The target is a DUF306 domain-containing protein from Rhodobacterales.

Target sequence: MIRAAALTLLASIPACQADETVARYGAADRLWELQTLNGSALPGPTTLEFQPGGPVSGQAPCNSFSATNTVPYPWFQLSPILATRTACADLDAETAYLDALARMTQSEVREGTLFLRNDDGDEMVFTTSD

Starting antibody Fv, with each chain numbered sequentially: VH: EVQLVESGGGLIQPGGSLRLSCSASEFTLSDYAMTWVRQAPGKGLEWVSIIFPSGRTNYADSVKGRFSISRDDSRNTLYLQMNSLRAEDTAVYYCARHSRGEFGFRRITAMDIWGQGTMVTVSS VL: QSALTQPPSASGSPGQSVTISCTGTRSDVGNLNSVSWYQQHPGKAPKLIISEDSKRPSGVPARFSGSKSGNRASLTVSGLQTEDEADYYCSSFNGFLSRAVFGTGTKVTVL

The structures, and every verdict on whether a replacement helped binding, hurt it or made no difference, came from computation rather than measurement.

The first round combined VH Pro53→Trp in CDR-H2 with VL Gly95→Ser and VL Ser98→Leu in CDR-L3. The proline had rested against the target's Asp120, the glycine's backbone had hydrogen-bonded to target Ser40, and VL Ser98 had made no stable contact. Predicted affinity fell sharply, and the replacements were discarded. The variant had no reliable pose, so the loss could not be traced to any one of them.

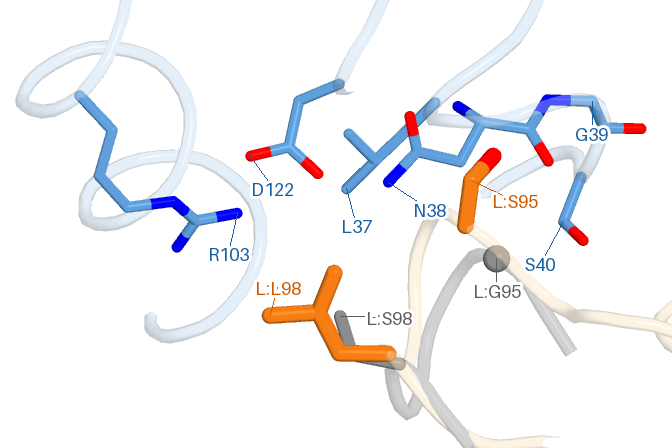
VL Gly95→Ser and Ser98→Leu overlaid on the parent pose near target Asn38 and Ser40, with old side chains in gray, new ones in orange and target residues in blue. Each close-up shows one of several predicted models, with close polar atoms joined by dashes; a bond that most other predictions lack is treated as absent in the text.

Round two tried VH Phe105→Trp and VL Phe96→Met. The VH phenylalanine, in CDR-H3, had lain against target Arg117 and Glu123, and the VL one against target Leu42, Asp92, Ala93 and Ala96. The modelled interface improved, and this became the parent sequence.

The tryptophan kept both old partners and added target Gly121 and Asp122, while the methionine moved to target Ser40. VL Asn31 gained a hydrogen bond to that serine, VL Leu32 met target Gly39, and the VL Gly95 backbone now bonded to target Asn38. The broader ring may have covered the target's strands better, although the resettled VL contacts could have mattered as much.

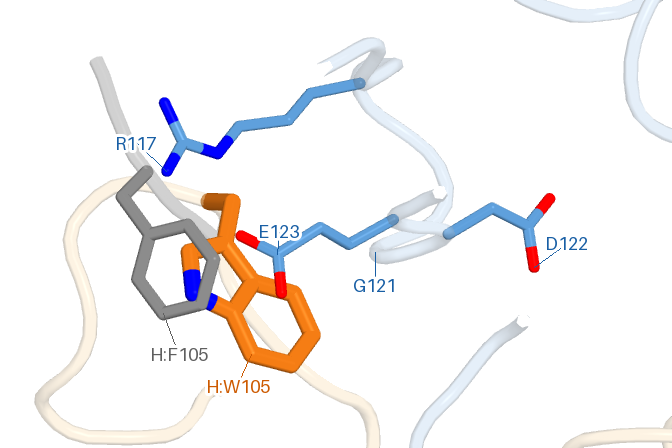
VH Phe105→Trp beside target Arg117, Gly121, Asp122 and Glu123.

Next came VH Trp105→Arg and VL Gly95→Leu, altering the ring that lay across those strands and the glycine bonded to target Asn38. The modelled interaction got weaker, and neither was kept. The leucine touched target Asn38 and Gly121, but the arginine found no lasting partner despite the acids nearby. Losing the flat aromatic surface was a plausible cause, though it was not tested alone.

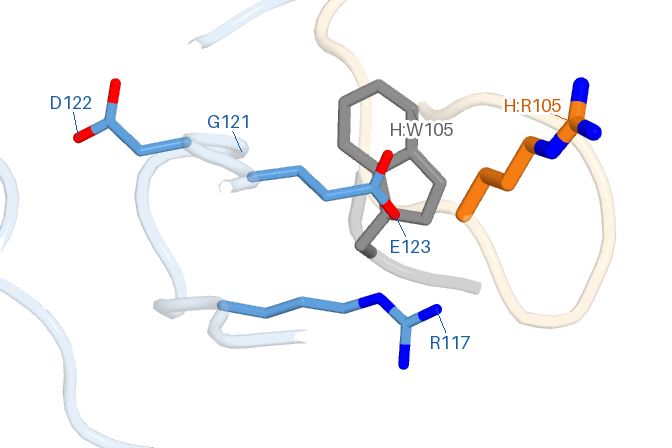
VH Trp105→Arg with target Arg117, Gly121, Asp122 and Glu123.

Round four paired VH Phe52→Ile with VH Arg56→Ala in CDR-H2. The phenylalanine had pressed on target Asp120. The arginine had formed salt bridges with target Asp120 and Asp122, while also lying against the like-charged target Arg103. The modelled interface deteriorated badly, and the parent sequence stayed. No dependable pose emerged, perhaps because the aspartates had lost both an aromatic neighbour and a positive partner.

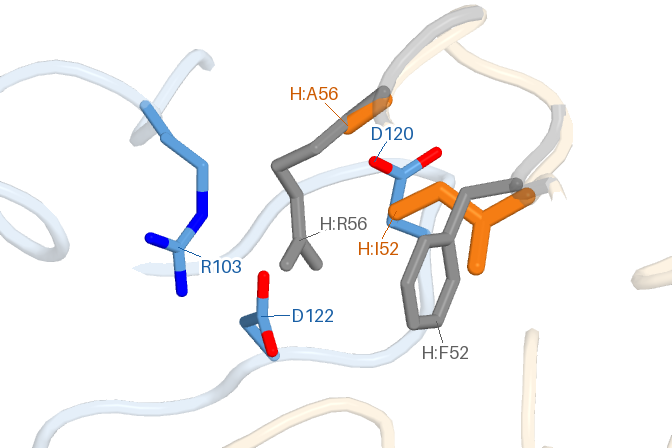
VH Phe52→Ile and Arg56→Ala overlaid on the parent pose, with target Arg103, Asp120 and Asp122.

In round five, VH Pro53→Lys replaced the proline that sat against target Asp120. Predicted affinity was essentially unchanged, so the proline was retained. The lysine lay against target Asp119 without forming a salt bridge, apparently trading one modest contact for another.

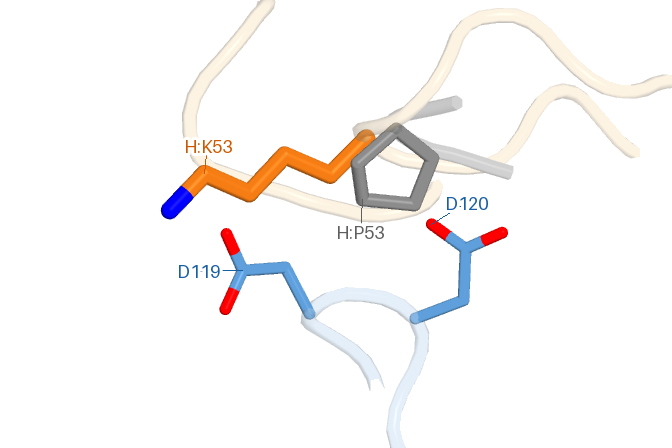
VH Pro53→Lys next to target Asp119 and Asp120.

Round six brought together VH Ser54→Pro, VH Arg56→Ser and, in CDR-L1, VL Leu32→Glu. The serine had hydrogen-bonded to target Asp120 through both backbone and side chain, the arginine had bridged target Asp120 and Asp122, and the leucine had touched target Gly39. The modelled interaction became much weaker, and the set was dropped. There was no trustworthy pose to inspect, but proline has neither a backbone NH nor a hydroxyl to offer an aspartate, and serine cannot supply arginine's charge.

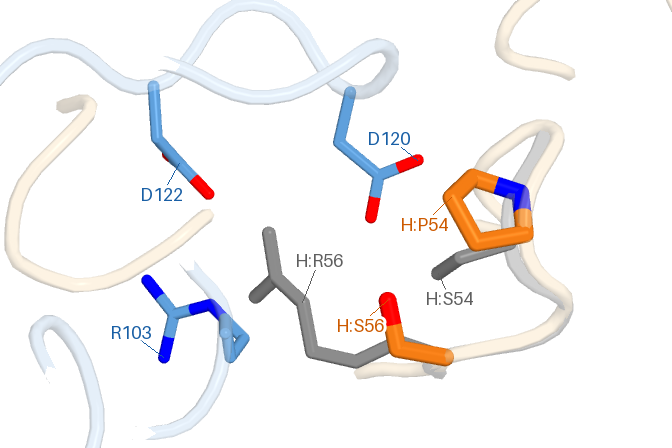
VH Ser54→Pro and Arg56→Ser overlaid on the parent pose, near target Arg103, Asp120 and Asp122.

The seventh round made VL Leu32→Tyr and VL Gly95→Val, at the positions touching target Gly39 and Asn38 respectively. Predicted affinity dropped steeply, and both were set aside. The complex could not be modelled with confidence. A larger ring or a branched side chain might have crowded this target loop, but the contacts gave no explanation.

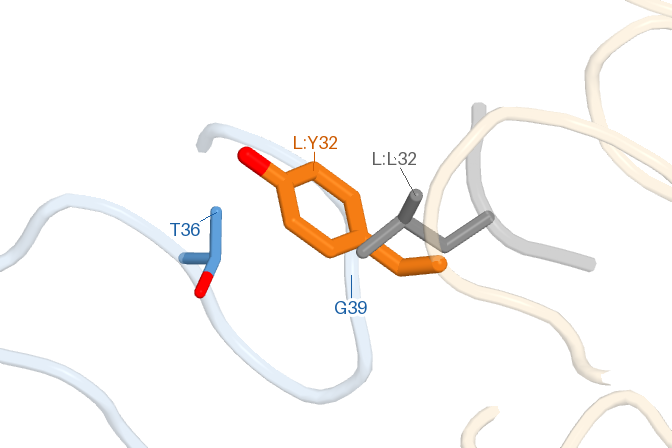
VL Leu32→Tyr near target Thr36 and Gly39.

Round eight introduced VH Arg106→Ser, VH Thr109→Ala and VL Gly95→Gln. In the parent sequence, the arginine only grazed target Gly121, the threonine had no consistent contact, and the glycine bonded to target Asn38. The modelled interaction got stronger, and all three were carried forward.

The glutamine lay against target Asn38, Gly121 and Asp122, hydrogen-bonding to Asp122 and to the backbone of target Asp120. The two VH positions remained peripheral, and VL Asn31 lost its bond to target Ser40 in this model. A long, neutral amide suits such a polar spot, so the glutamine may have contributed, but its effect was not separated from the others.

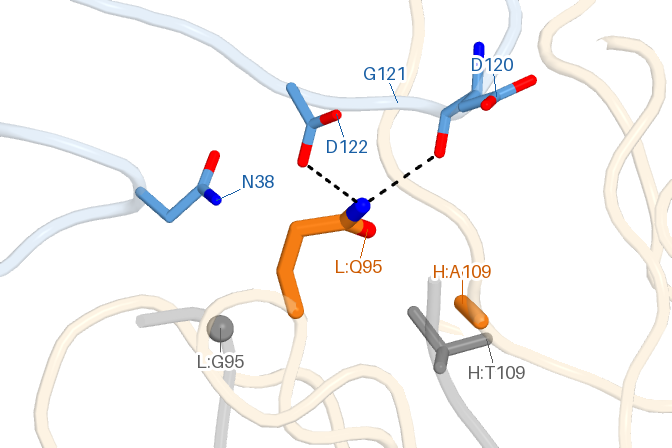
VL Gly95→Gln and VH Thr109→Ala, with target Asn38, Asp120, Gly121 and Asp122.

Round nine tested VH Arg107→Glu, reversing the charge of a CDR-H3 residue that by now formed a salt bridge with target Glu123. Predicted affinity fell a long way, and the arginine stayed. The glutamate made no stable contact, and its neighbours suffered too. VH Trp105 lost its contact with target Glu123 and a hydrogen bond to the target Asp122 backbone, while VH Ile108 left target Asp120. Repulsion from this acidic stretch probably unsettled the loop.

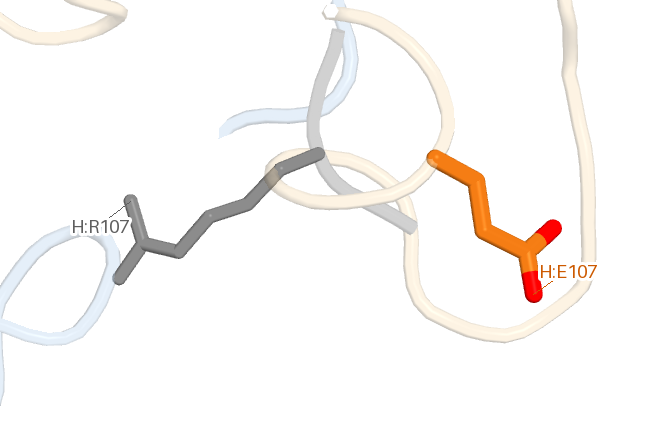
VH Arg107→Glu, with the old binder overlaid on the new pose and no target residue near enough to draw.

VH Arg107→Thr, in round ten, put a small neutral residue in place of the same partner of target Glu123. The modelled interface deteriorated, though less than with glutamate, and this too was rejected. The threonine had no steady hold on the target. Together, the two rounds suggested that losing the salt bridge was costly and that an added negative charge compounded the loss.

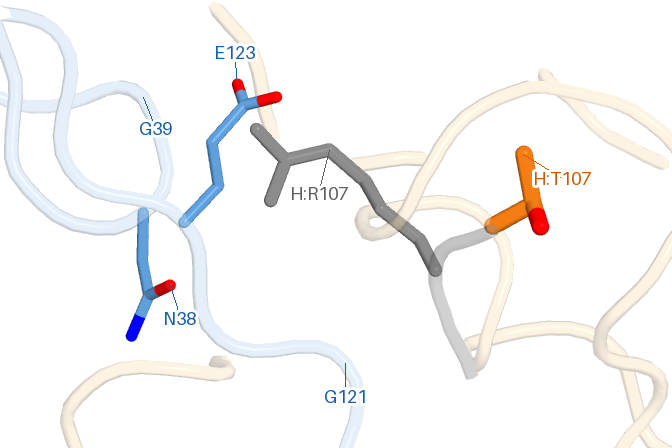
VH Arg107→Thr with target Asn38, Gly39, Gly121 and Glu123.

Round eleven returned to VH Pro53→Lys, in a parent sequence whose proline now touched both target Asp119 and Asp120. Predicted affinity rose, and the lysine was adopted. This time it formed a salt bridge with Asp119, the likely source of the gain. The round-eight replacements may have shifted the pose enough to let the charges pair, a reminder that the same replacement can behave differently in a new background.

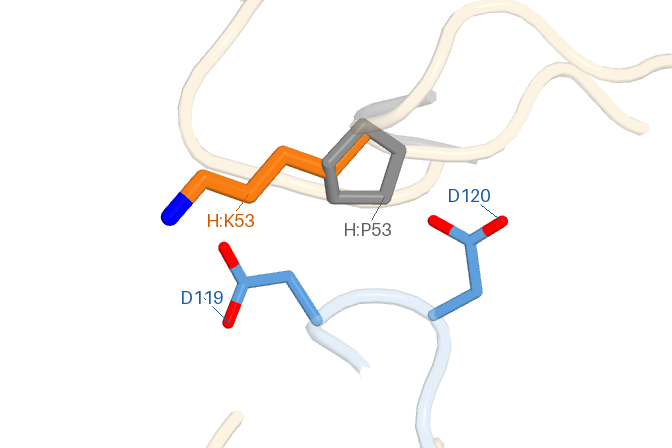
VH Pro53→Lys alongside target Asp119 and Asp120.

Round twelve combined VH Ser54→His, VH Arg107→Asn and VL Gln95→Arg. The old residues had supplied hydrogen bonds to target Asp120, the salt bridge to target Glu123, and bonds to target Asp122 and the Asp120 backbone, respectively. The modelled interaction weakened drastically, so the parent sequence stood. No credible pose remained. Removing VH Arg107 had already proved costly, and disturbing two more polar anchors may have deepened the damage.

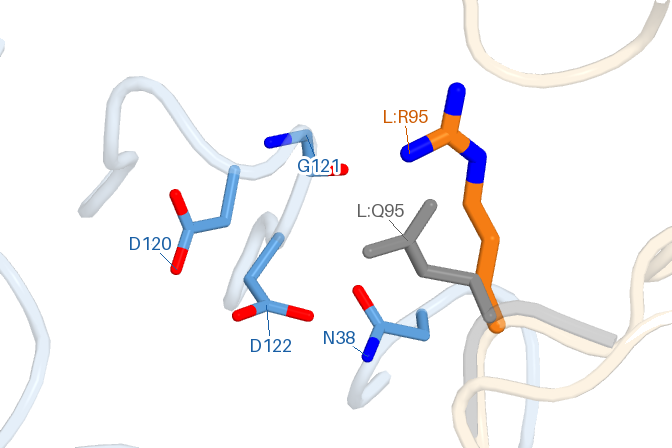
VL Gln95→Arg overlaid on the parent pose, among target Asn38, Asp120, Gly121 and Asp122.

In round thirteen, VH Arg56→Gln accompanied VL Asn31→Thr. The arginine had paired with target Asp120 and Asp122, and the asparagine had regained its hydrogen bond to target Ser40. The modelled interface deteriorated severely, and the pair was discarded. Again the pose was uncertain. Glutamine can donate hydrogen bonds but carries no charge, which may explain part of the loss.

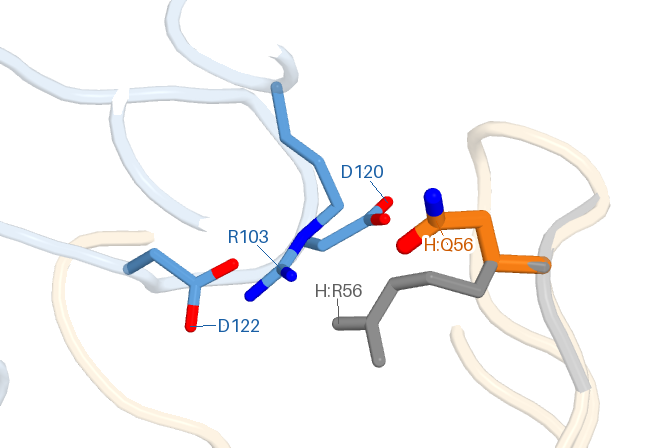
VH Arg56→Gln overlaid on the parent pose, with target Arg103, Asp120 and Asp122.

Round fourteen changed that partner of the two aspartates on its own, with VH Arg56→His. Predicted affinity fell, and the arginine was kept. The histidine only brushed target Asp120 and made neither salt bridge. Shorter and mostly uncharged, it seemed to give up more than it gained by escaping repulsion from target Arg103.

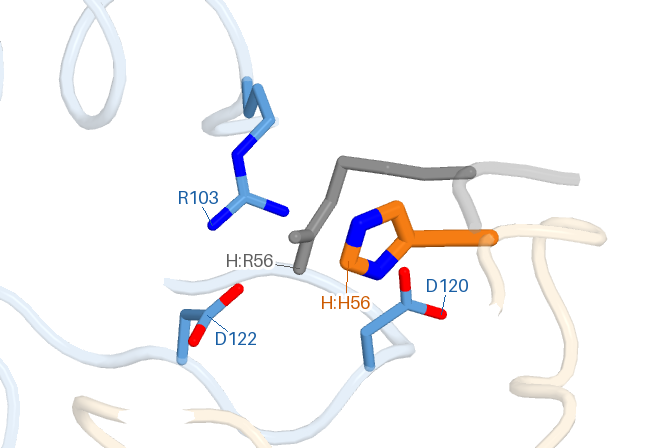
VH Arg56→His near target Arg103, Asp120 and Asp122.

Round fifteen tried VH Ser106→Phe, where the serine had only skimmed target Gly121. The modelled interaction got weaker, and the serine remained. The phenylalanine lay against target Arg117, Gly121 and Glu123 and made a backbone-to-backbone hydrogen bond with Gly121. However, VH Trp105 lost its contacts with Arg117 and Gly121, along with a hydrogen bond to the target Asn118 backbone. The new ring appeared to displace a better-placed neighbour.

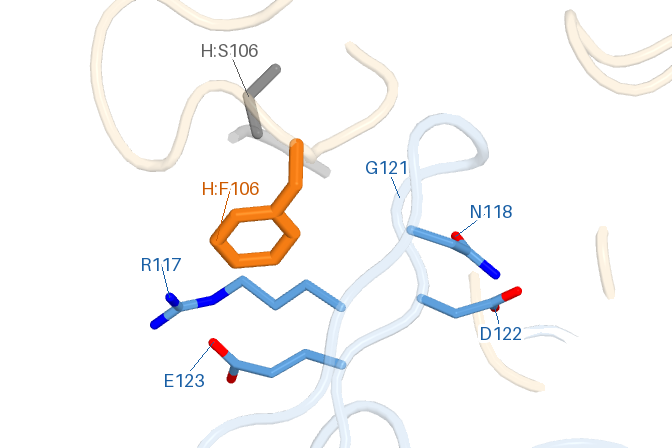
VH Ser106→Phe with target Arg117, Asn118, Gly121, Asp122 and Glu123.

The best design was the parent sequence from round eleven, with a confidently modelled interface and predicted affinity far above the start. It carried VH Pro53→Lys, Phe105→Trp, Arg106→Ser and Thr109→Ala, plus VL Gly95→Gln and Phe96→Met.

Final sequence: VH: EVQLVESGGGLIQPGGSLRLSCSASEFTLSDYAMTWVRQAPGKGLEWVSIIFKSGRTNYADSVKGRFSISRDDSRNTLYLQMNSLRAEDTAVYYCARHSRGEFGWSRIAAMDIWGQGTMVTVSS VL: QSALTQPPSASGSPGQSVTISCTGTRSDVGNLNSVSWYQQHPGKAPKLIISEDSKRPSGVPARFSGSKSGNRASLTVSGLQTEDEADYYCSSFNQMLSRAVFGTGTKVTVL

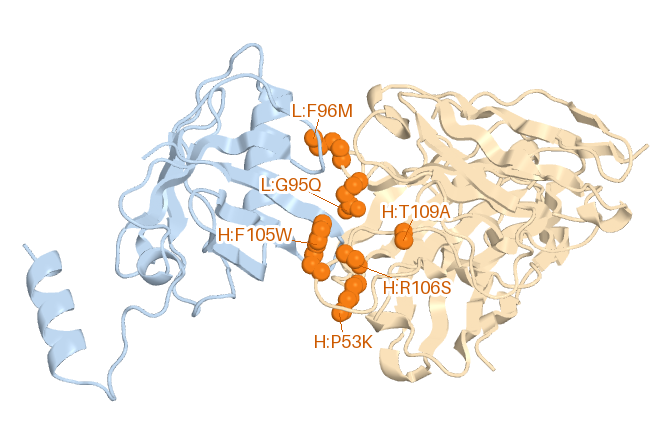
The whole final complex, with the target in pale blue, the binder in pale orange and side chains that differ from the start as orange spheres.

For this target, the predictions favor a binder built around the acidic turn and flanking strands from Arg117 to Glu123. The clearest preferences, each tested by a single replacement, are for long, positive side chains: VH Lys53 facing target Asp119, VH Arg56 facing Asp120 and Asp122, and VH Arg107 facing Glu123.

The evidence elsewhere is less direct, but it favors a broad aromatic at VH 105 lying over the strands, a small hydrogen-bond donor at VH 54, and a long neutral amide at VL 95. VH Phe52 and Ile108 add packing around target Asp120, while VL Asn31, Leu32 and Met96 meet target Ser40, Gly39 and Leu37 respectively. The predictions argue against neutralizing either arginine, placing an acid at VH 107, or adding a bulky ring at VH 106 that competes with the tryptophan.